The starting design was a 92-residue minibinder that laid two helices across the β-strands of its target, a bacterial acyl-CoA hydrolase.

Target sequence: MTEVKGKTANESRVFKTSRVFPTDLNDHNTLFGGKILAEMDMVASISASRHSRKECVTASMDWVDFLHPVRSSDCVSYESFVIWTGRTSMEVFVKVVAEDLISGEKRIAATSFVTFVALSKENNPVPVPRVTCRTASYT

Starting binder sequence: ELKSGEFKSKEELVKFLKEMYEKKLEELKELRKKIRAKGEIKDGNVITPFGIRFKSLKEEDEFLEDLEEDLEEFIENVPNKVYKIFKENGVI

A model of the two together, with the target as the first chain:
């Protein structure tokens, strides 16, 4: 009997770093929230596909906690990974970090949890591997 | 390195996650009610807001019920399995 093997959160990890461009700034000289949301969804979708090895659709682009503004002097980094799964669904955690390139100061700009569903080539929802936690030796 | 969201206690994290996912669940239940009230779509296919195509409203409803069960499992496990996984992966 063969048990379906789970995957660790790290196996789905995605990193993306980019500069802040003047054309992406809103009237308050901060990075446009819609741009941040689009990038968050993009990296999260990659995490979902890495975990499931399937095409995925966003089932919920939920509450985004915008904690700090991202300014023109910053670079912005997006990190995502699958943190939890149901039968066909995946919860992807996304963290956005802004770094002031002059001072080196870093701060969390935004976080979110994005829900994805894995699909077969026929566009049917399909089961996904569970997220496993571990190193067994430490807590 | 920076940690995502600082929560002063497990209780704060549990409350936050439960509230967030309960809202997700409510939105899904409302969508399901709308689908049940509509009947068959005129073009013969049912396409969700998610872009998933189903052959019938019954198949779409069954999928949404399954997704509700997944979200309910998440919420039920917030103080236990979810908390542990989130803590071990630096989400909290």
């Amino acid at each position: 009997m063969t048990e379906v093997k789970g995957k660790t959160a790290n196996e789905s990890r995605v990193f993306k770093t980019s500069r802040v461009f003047p054309t992406d700034l809103n009237d308050h000289n901060t990075l446009f929230g819609g741009k941040i949301l689009a990038e968050m969804d993009m990296v999260a979708s990659i995490s979902a596909s890495r975990h499931s090895r399937k095409e995925c659709v966003t089932a919920s682009m939920d509450w985004v906690d915008f904690l700090h503004p991202v300014r023109s002097s910053d670079c912005v980094s997006y990190e995502s990974f699958v943190i939890w799964t149901g039968r066909t669904s995946m919860e992807v955690f996304v963290k956005v970090v802004a770094e002031d390139l002059i001072s080196g100061e870093k701060r969390i700009a935004a976080t979110s949890f994005v829900t994805f569903v894995a699909l077969s080539k026929e566009n049917n929802p399909v089961p996904v591997p569970r997220v496993t936690c571990r190193t067994a030796s430490y807590t | 390195e920076l940690k995502s969201g600082e929560f002063k206690s497990k209780e704060e994290l549990v409350k936050f996650l439960k509230e967030m996912y309960e809202k997700k669940l409510e939105e899904l239940k409302e969508l399901r009610k709308k689908i049940r009230a509509k009947g068959e779509i005129k073009d013969g296919n049912v396409i969700t807001p998610f872009g998933i195509r189903f052959k019938s409203l019954k198949e779409e409803d069954e999928f949404l019920e399954d997704l509700e069960e997944d979200l309910e499992e998440f919420i039920e496990n917030v103080p236990n399995k979810v908390y542990k996984i989130f803590k071990e992966n630096g989400v909290i």

On the binder's first helix, Phe16, Leu17 and Met20 covered target Trp63 and Phe113, while Tyr21 and Lys24 made polar contacts with target Glu91. The second helix ran from target Val117 and Pro125, past target Trp84, to target Phe81 and Ile83. Between the helices, a loop and strand met target Val57, Ala59 and Leu119.

All complexes described here were modeled, so structures and binding outcomes are predictions rather than measurements. Residues belong to the binder unless assigned to the target.

## Variant 1: Leu2

The first mutation was leucine 2 to isoleucine. This loop residue touched target Val97 and Lys106, and its backbone hydrogen-bonded to target Lys95. In predicted binding, the variant was essentially unchanged. Isoleucine lost the hydrogen bond but reached target Ile108, perhaps an even trade. The starting design remained the current lead.

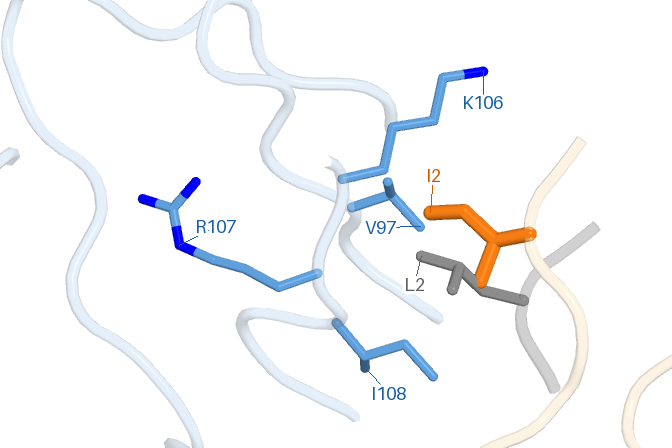
Leucine 2 to isoleucine, with the old side chain gray, the new one orange, and target Val97, Lys106 and Ile108 blue. Dashes in these pictures mark polar contacts in a single prediction; some don't hold up in repeat predictions, and the text doesn't count them.

## Variant 2: Val82 and Asn89

In the second helix, valine 82 to isoleucine was paired with asparagine 89 to methionine. Valine had touched target Trp84, and asparagine target Phe81 and Ile83. Per the model, binding moved upward, and this became the current lead.

Ile82 stayed against target Trp84. Met89 spanned target Ala9, Asn10, Arg13 and Phe81, its backbone hydrogen-bonding to the arginine. A longer nonpolar chain may have filled this site better, although neither mutation was tested alone.

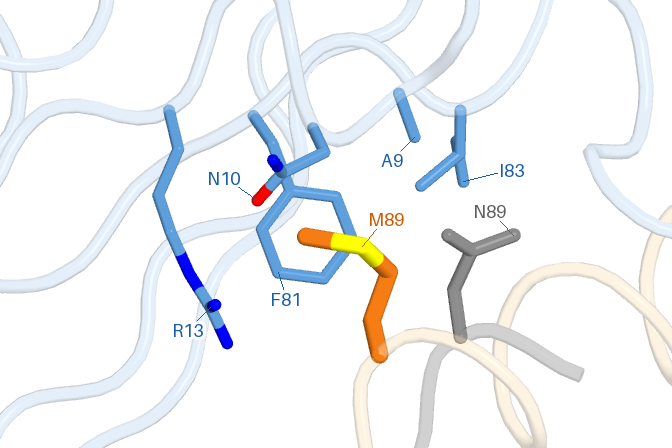
Asparagine 89 to methionine, with target Ala9, Asn10, Arg13, Phe81 and Ile83.

## Variant 3: Glu6

Glutamate 6 to threonine altered a loop residue resting on target Ile108. The computed verdict was unchanged binding, and the mutation was set aside. Threonine only grazed that area, suggesting that the original contact contributed little.

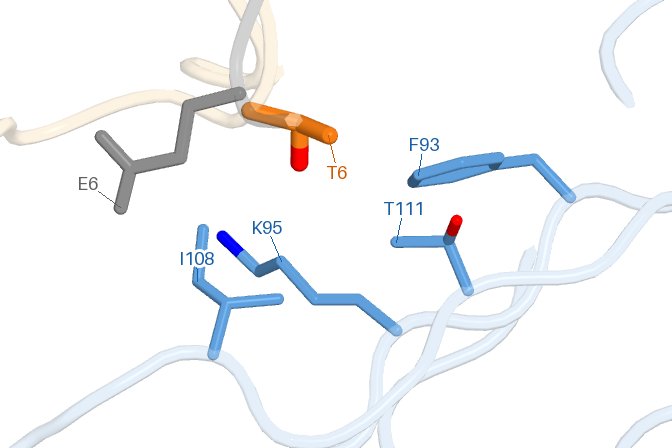
Glutamate 6 to threonine, with target Phe93, Lys95, Ile108 and Thr111.

## Variant 4: Phe74 and Glu88

Phenylalanine 74 to methionine accompanied glutamate 88 to methionine in the second helix. Phe74 lay against target Ile83 and Trp84, while Glu88 hydrogen-bonded to the backbone of target Arg134. Introduced into the current lead, the pair produced a large loss in predicted binding.

Met74 kept only target Trp84, and Met88 touched target Cys133 without the hydrogen bond, which its side chain is ill suited to make. Either change could have been responsible.

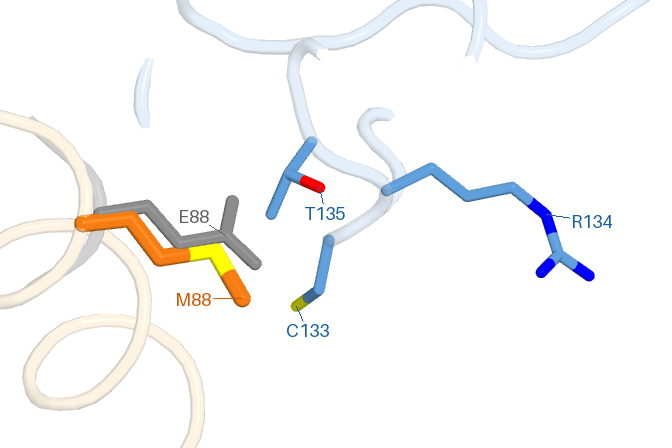
Glutamate 88 to methionine, with target Cys133, Arg134 and Thr135.

## Variant 5: Phe16

Phenylalanine 16 to leucine removed a first-helix ring that touched target Trp63 and Phe113. The result was no real shift in expected binding, and the current lead stood. Leucine made no persistent contact, so the ring appeared dispensable, perhaps because Met20 covered the same patch.

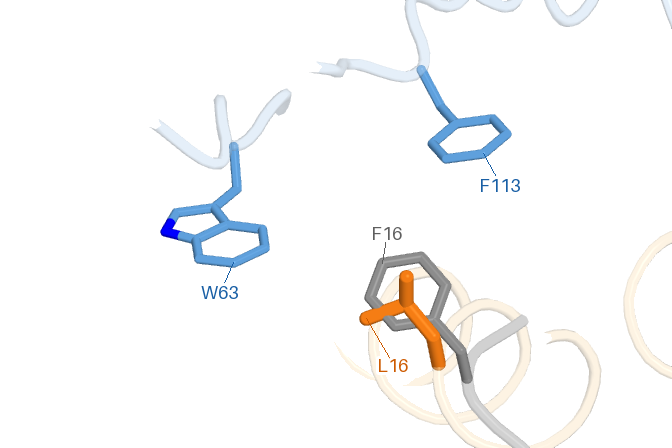
Phenylalanine 16 to leucine, with target Trp63 and Phe113.

## Variant 6: Lys81 and Met89

Lysine 81 to asparagine came with methionine 89 to valine. Lys81, in the second helix, touched target Trp84 and hydrogen-bonded to the backbone of target Val131; Met89 bridged target Ala9, Asn10, Arg13 and Phe81. In modeled binding, the variant was impaired.

Asn81 merely brushed target Cys133, and Val89 retained only target Phe81. Both replacements probably lacked the necessary reach.

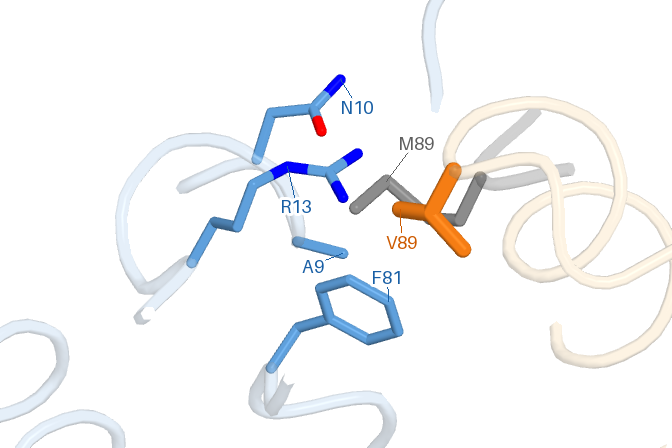
Methionine 89 to valine, with target Ala9, Asn10, Arg13 and Phe81.

## Variant 7: Arg53 and Phe63

Arginine 53 to aspartate was combined with phenylalanine 63 to asparagine. The strand residue Arg53 skimmed target Asn123, and Phe63, in the second helix, covered target Val117 and Pro125. Per the model, binding fell sharply below that of the current lead.

The binder could not be placed reliably, leaving no new contacts to interpret. A small amide would plausibly cover that nonpolar patch poorly, but the charge reversal may also have mattered.

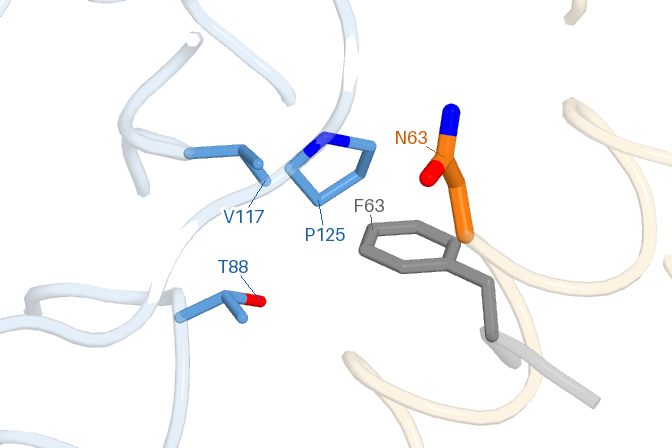
Phenylalanine 63 to asparagine, with target Thr88, Val117 and Pro125.

## Variant 8: Phe50 and Phe54

Phenylalanine 50 to tyrosine and phenylalanine 54 to serine altered the connecting loop and strand. Phe50 sat on target Ala59, and Phe54 lightly touched target Pro125. The predicted verdict was greatly reduced binding.

Tyr50 preserved its contact, Ser54 made no lasting one, and Ile52 lost target Val57 and Val117. The ring at 54 may have braced the strand, though an effect of the tyrosine hydroxyl could not be excluded.

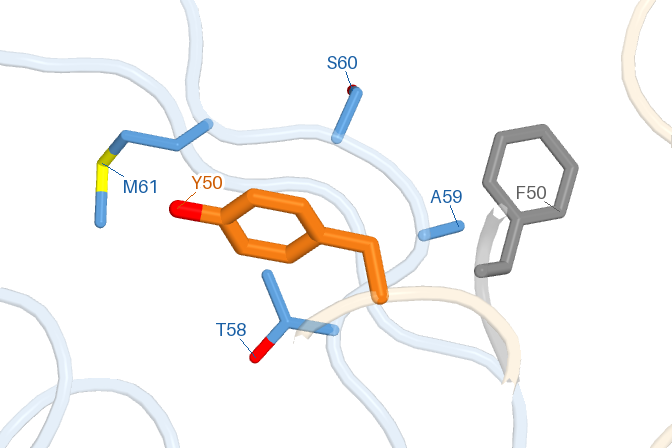
Phenylalanine 50 to tyrosine, with target Thr58, Ala59, Ser60 and Met61.

## Variant 9: Phe50 and Val78

Phenylalanine 50 to glutamate replaced the ring on target Ala59, while valine 78 to glycine removed a second-helix side chain with no consistent target contact. Together they produced a gain in computed binding, and both were carried forward.

Glu50 lay against target Val57, and Gly78 grazed target Trp84. The backbones of Gly51 and Arg53 gained hydrogen bonds to target Asn123. Better seating of the strand may explain the gain, but the two mutations' contributions were not separated.

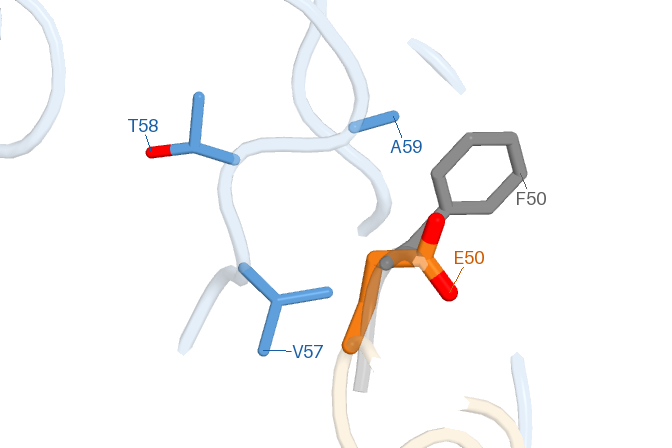
Phenylalanine 50 to glutamate, with target Val57, Thr58 and Ala59.

## Variant 10: Met20 and Met89

Methionine 20 to lysine was joined by methionine 89 to asparagine. Met20 covered target Trp63 and Phe113, and Met89 occupied the site around target Arg13 and Phe81. What followed was no appreciable shift in predicted binding, and both methionines stayed.

Lys20 kept target Trp63. Asn89 lost target Ala9 and Asn10 but hydrogen-bonded to target Arg13, while Glu6 gained a hydrogen bond to target Thr111. Polar contacts may have offset lost packing, a caution against crediting Met89 alone for variant 2.

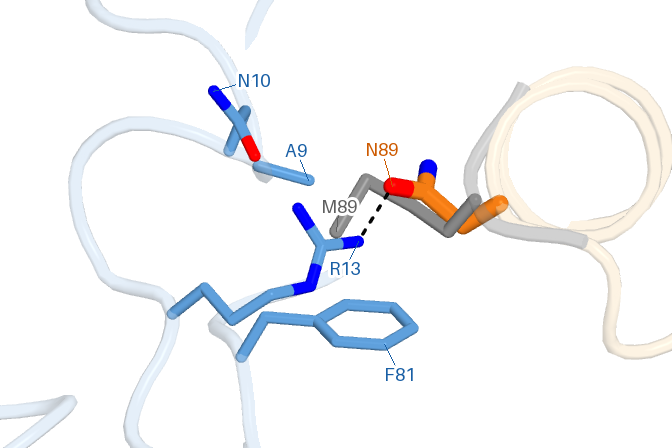
Methionine 89 to asparagine, with target Ala9, Asn10, Arg13 and Phe81.

## Variant 11: Asp70 and Ile82

Aspartate 70 to glutamate and isoleucine 82 to leucine both fell in the second helix. Asp70 touched target Gly86 and hydrogen-bonded to the backbone of target Arg87; Ile82 now rested on target Ile83. In expected binding, the variant was about the same, and it was not adopted.

Both replacements preserved those contacts. Tyr21 and Leu71 reached target Trp84 as Glu73 and Lys81 left it, and Asp66 lost its salt bridge to target Arg87. These changes apparently balanced.

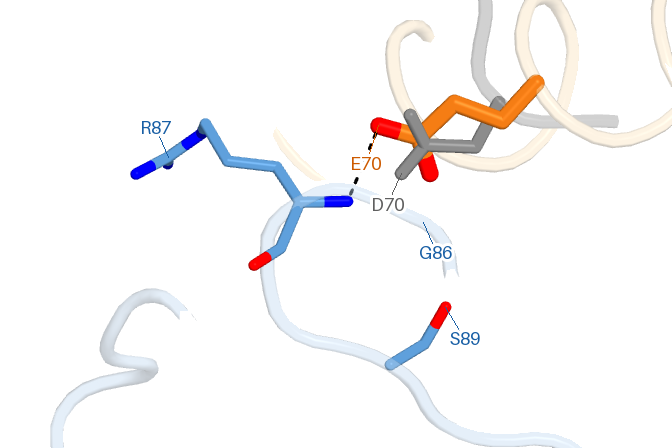
Aspartate 70 to glutamate, with target Gly86, Arg87 and Ser89.

## Variant 12: Lys24

Lysine 24 to glycine removed a first-helix side chain that, in the current lead, formed a salt bridge with target Asp62 and a hydrogen bond with target Thr115. Modeled binding moved neither up nor down, and lysine was retained.

Glycine made no stable contact, though Met20 reached target Asp62. Polar interactions often barely repay the cost of displacing water, which may have been true here.

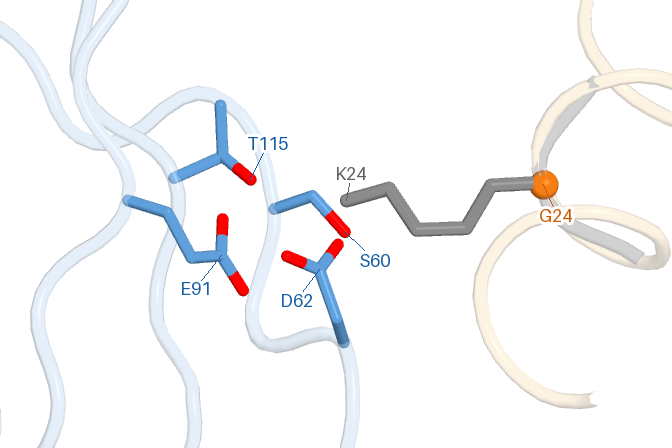
Lysine 24 to glycine, with target Ser60, Asp62, Glu91 and Thr115.

## Variant 13: Gly51 and Phe63

Glycine 51 to threonine was paired with phenylalanine 63 to tyrosine. The Gly51 backbone bonded to target Asn123, and Phe63 covered target Val117 and Pro125. The model's verdict was severely reduced binding.

Thr51 touched target Val57 but lost the hydrogen bond, Tyr63 kept only target Pro125, and Arg53 lost a backbone bond to target Asn124. Either a branched residue in the strand or a hydroxyl at the nonpolar patch could have unsettled this region.

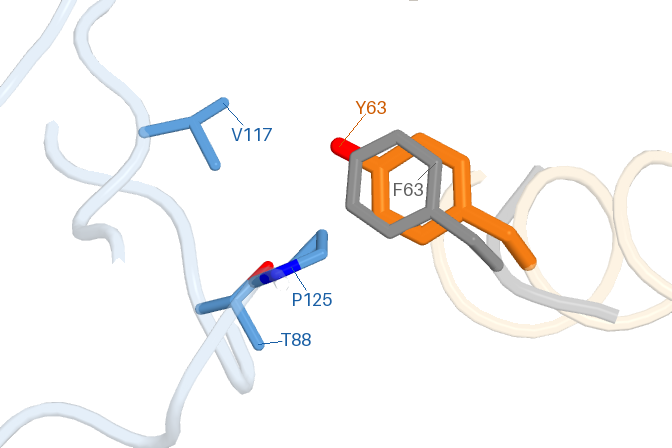
Phenylalanine 63 to tyrosine, with target Thr88, Val117 and Pro125.

## Variant 14: Ile85 and Phe86

Isoleucine 85 to valine and phenylalanine 86 to valine shortened neighbors in the second helix. Ile85 touched target Phe81 and Ile83, and Phe86 met target Phe81, Phe93 and Phe113. In the current lead, the pair produced a loss in predicted binding.

Val85 held only target Ile83, and Val86 made just glancing contacts. The valines were probably too small to cover this aromatic surface.

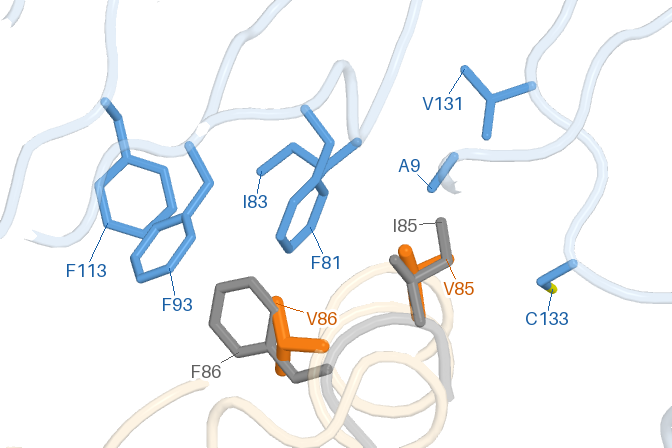
Isoleucine 85 and phenylalanine 86 to valine, with target Phe81, Ile83, Phe93 and Phe113.

## Variant 15: Phe16 and Glu73

Phenylalanine 16 to tyrosine accompanied glutamate 73 to arginine. Phe16 touched target Trp63 and Phe113, and Glu73, in the second helix, touched target Trp84. The pair brought no clear shift in computed binding and was not kept.

Tyr16 preserved the ring contacts and added a hydrogen bond to target Asp65, while Arg73 made no lasting contact. The effects may have been small or may have canceled.

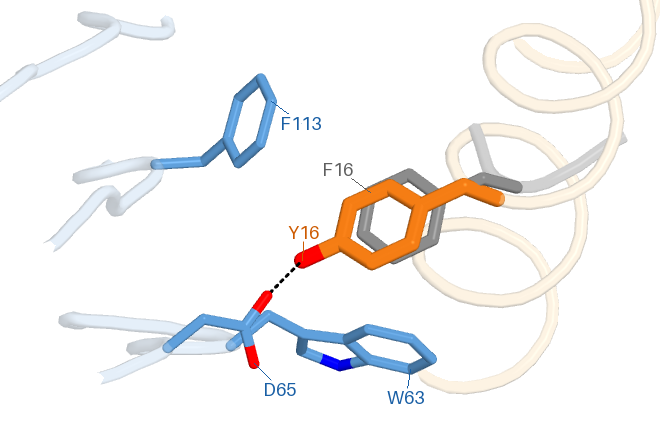
Phenylalanine 16 to tyrosine, with target Trp63, Asp65 and Phe113.

## Variant 16: Phe74

Phenylalanine 74 to leucine changed a residue that by now touched only target Trp84. In predicted binding, the variant was improved, and it became the current lead.

Leucine kept that contact, while Ile85 gained target Val131 and Phe86 gained target Ile83. A compact, helix-favoring side chain may have let the second helix settle more closely.

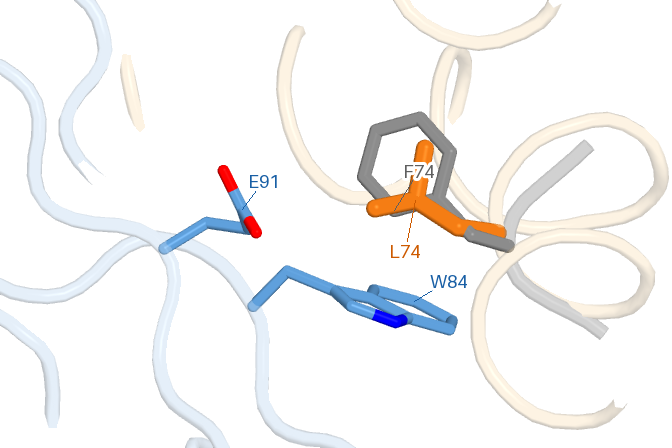
Phenylalanine 74 to leucine, with target Trp84 and Glu91.

## Variant 17: Phe86 and Glu88

Phenylalanine 86 to proline came with glutamate 88 to valine. Phe86 sat among target Phe81, Ile83, Phe93 and Phe113; Glu88 touched target Cys133 and bonded to the backbone of target Arg134. Per the model, binding dropped steeply.

No dependable arrangement of the complex emerged. Proline removed the ring and probably distorted the helix, and valine could not supply the side-chain hydrogen bond.

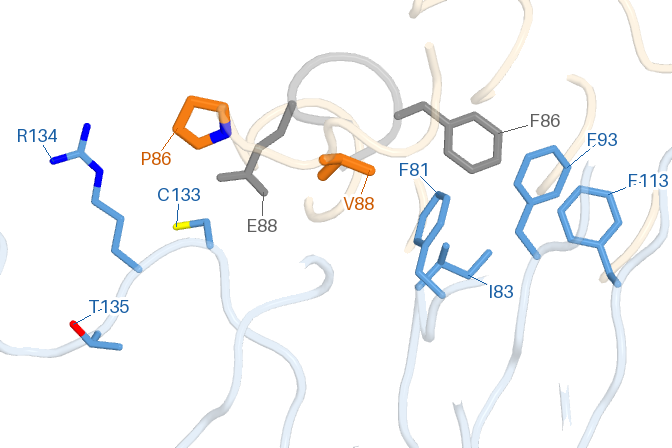
Phenylalanine 86 to proline and glutamate 88 to valine, with target Phe81, Phe93, Phe113, Cys133 and Arg134.

## Variant 18: Glu88

Glutamate 88 to aspartate shortened the side chain that reached target Cys133 and Arg134. The result was no notable shift in expected binding, and glutamate stayed. Aspartate scarcely reached either residue, suggesting that the hydrogen bond was dispensable and unlikely by itself to explain variants 4 and 17.

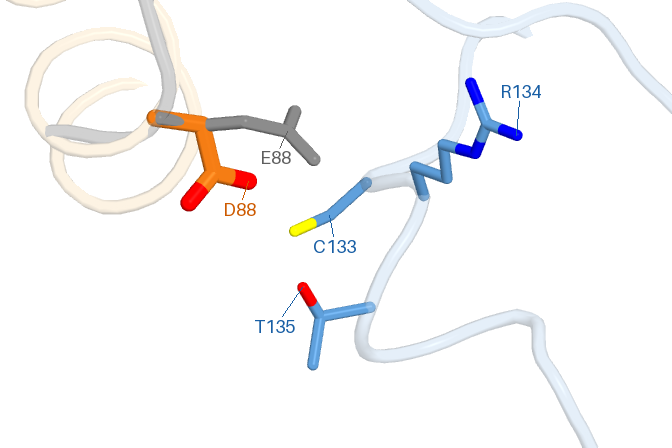
Glutamate 88 to aspartate, with target Cys133, Arg134 and Thr135.

## What the predictions favor

Variant 16 was the best design, with predicted binding far better than at the start and a confidently modeled interface. It carried phenylalanine 50 to glutamate, phenylalanine 74 to leucine, valine 78 to glycine, valine 82 to isoleucine and asparagine 89 to methionine.

Final binder sequence: ELKSGEFKSKEELVKFLKEMYEKKLEELKELRKKIRAKGEIKDGNVITPEGIRFKSLKEEDEFLEDLEEDLEELIENGPNKIYKIFKEMGVI

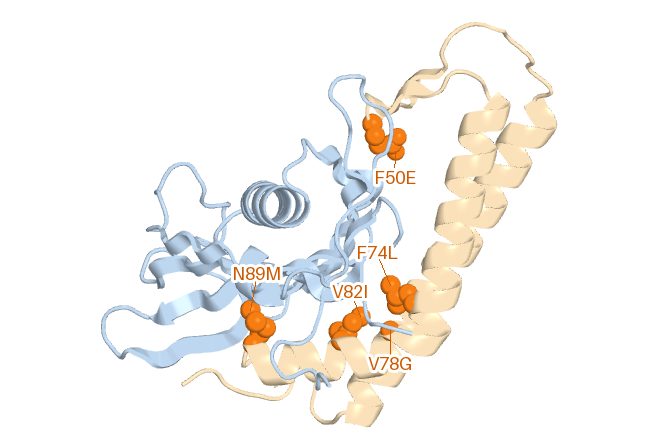
The final complex, with the target pale blue, the binder pale orange and the mutated side chains as orange spheres.

The predictions favor nonpolar coverage along the second helix: Phe63 on target Val117 and Pro125, and Ile85 and Phe86 on the surface around target Phe81 and Ile83. Against target Trp84 they prefer Leu74 to phenylalanine, the only gain traced to a single mutation. Position 82 accepted isoleucine or leucine, 88 either acidic residue, and 89 methionine or asparagine, both of which reached target Arg13. They also favor a strand whose backbone meets target Asn123 through Gly51 and Arg53, as seen once Glu50 and Gly78 were present. Positions 2, 6, 16, 20 and 24 tolerated the mutations tried.

The changes to avoid all came from paired mutations, so individual blame remains uncertain. The predictions disfavor polar groups at 63, small side chains at 54, 85 and 86, threonine at 51, proline at 86, methionines at both 74 and 88, and shortening 81 and 89 together.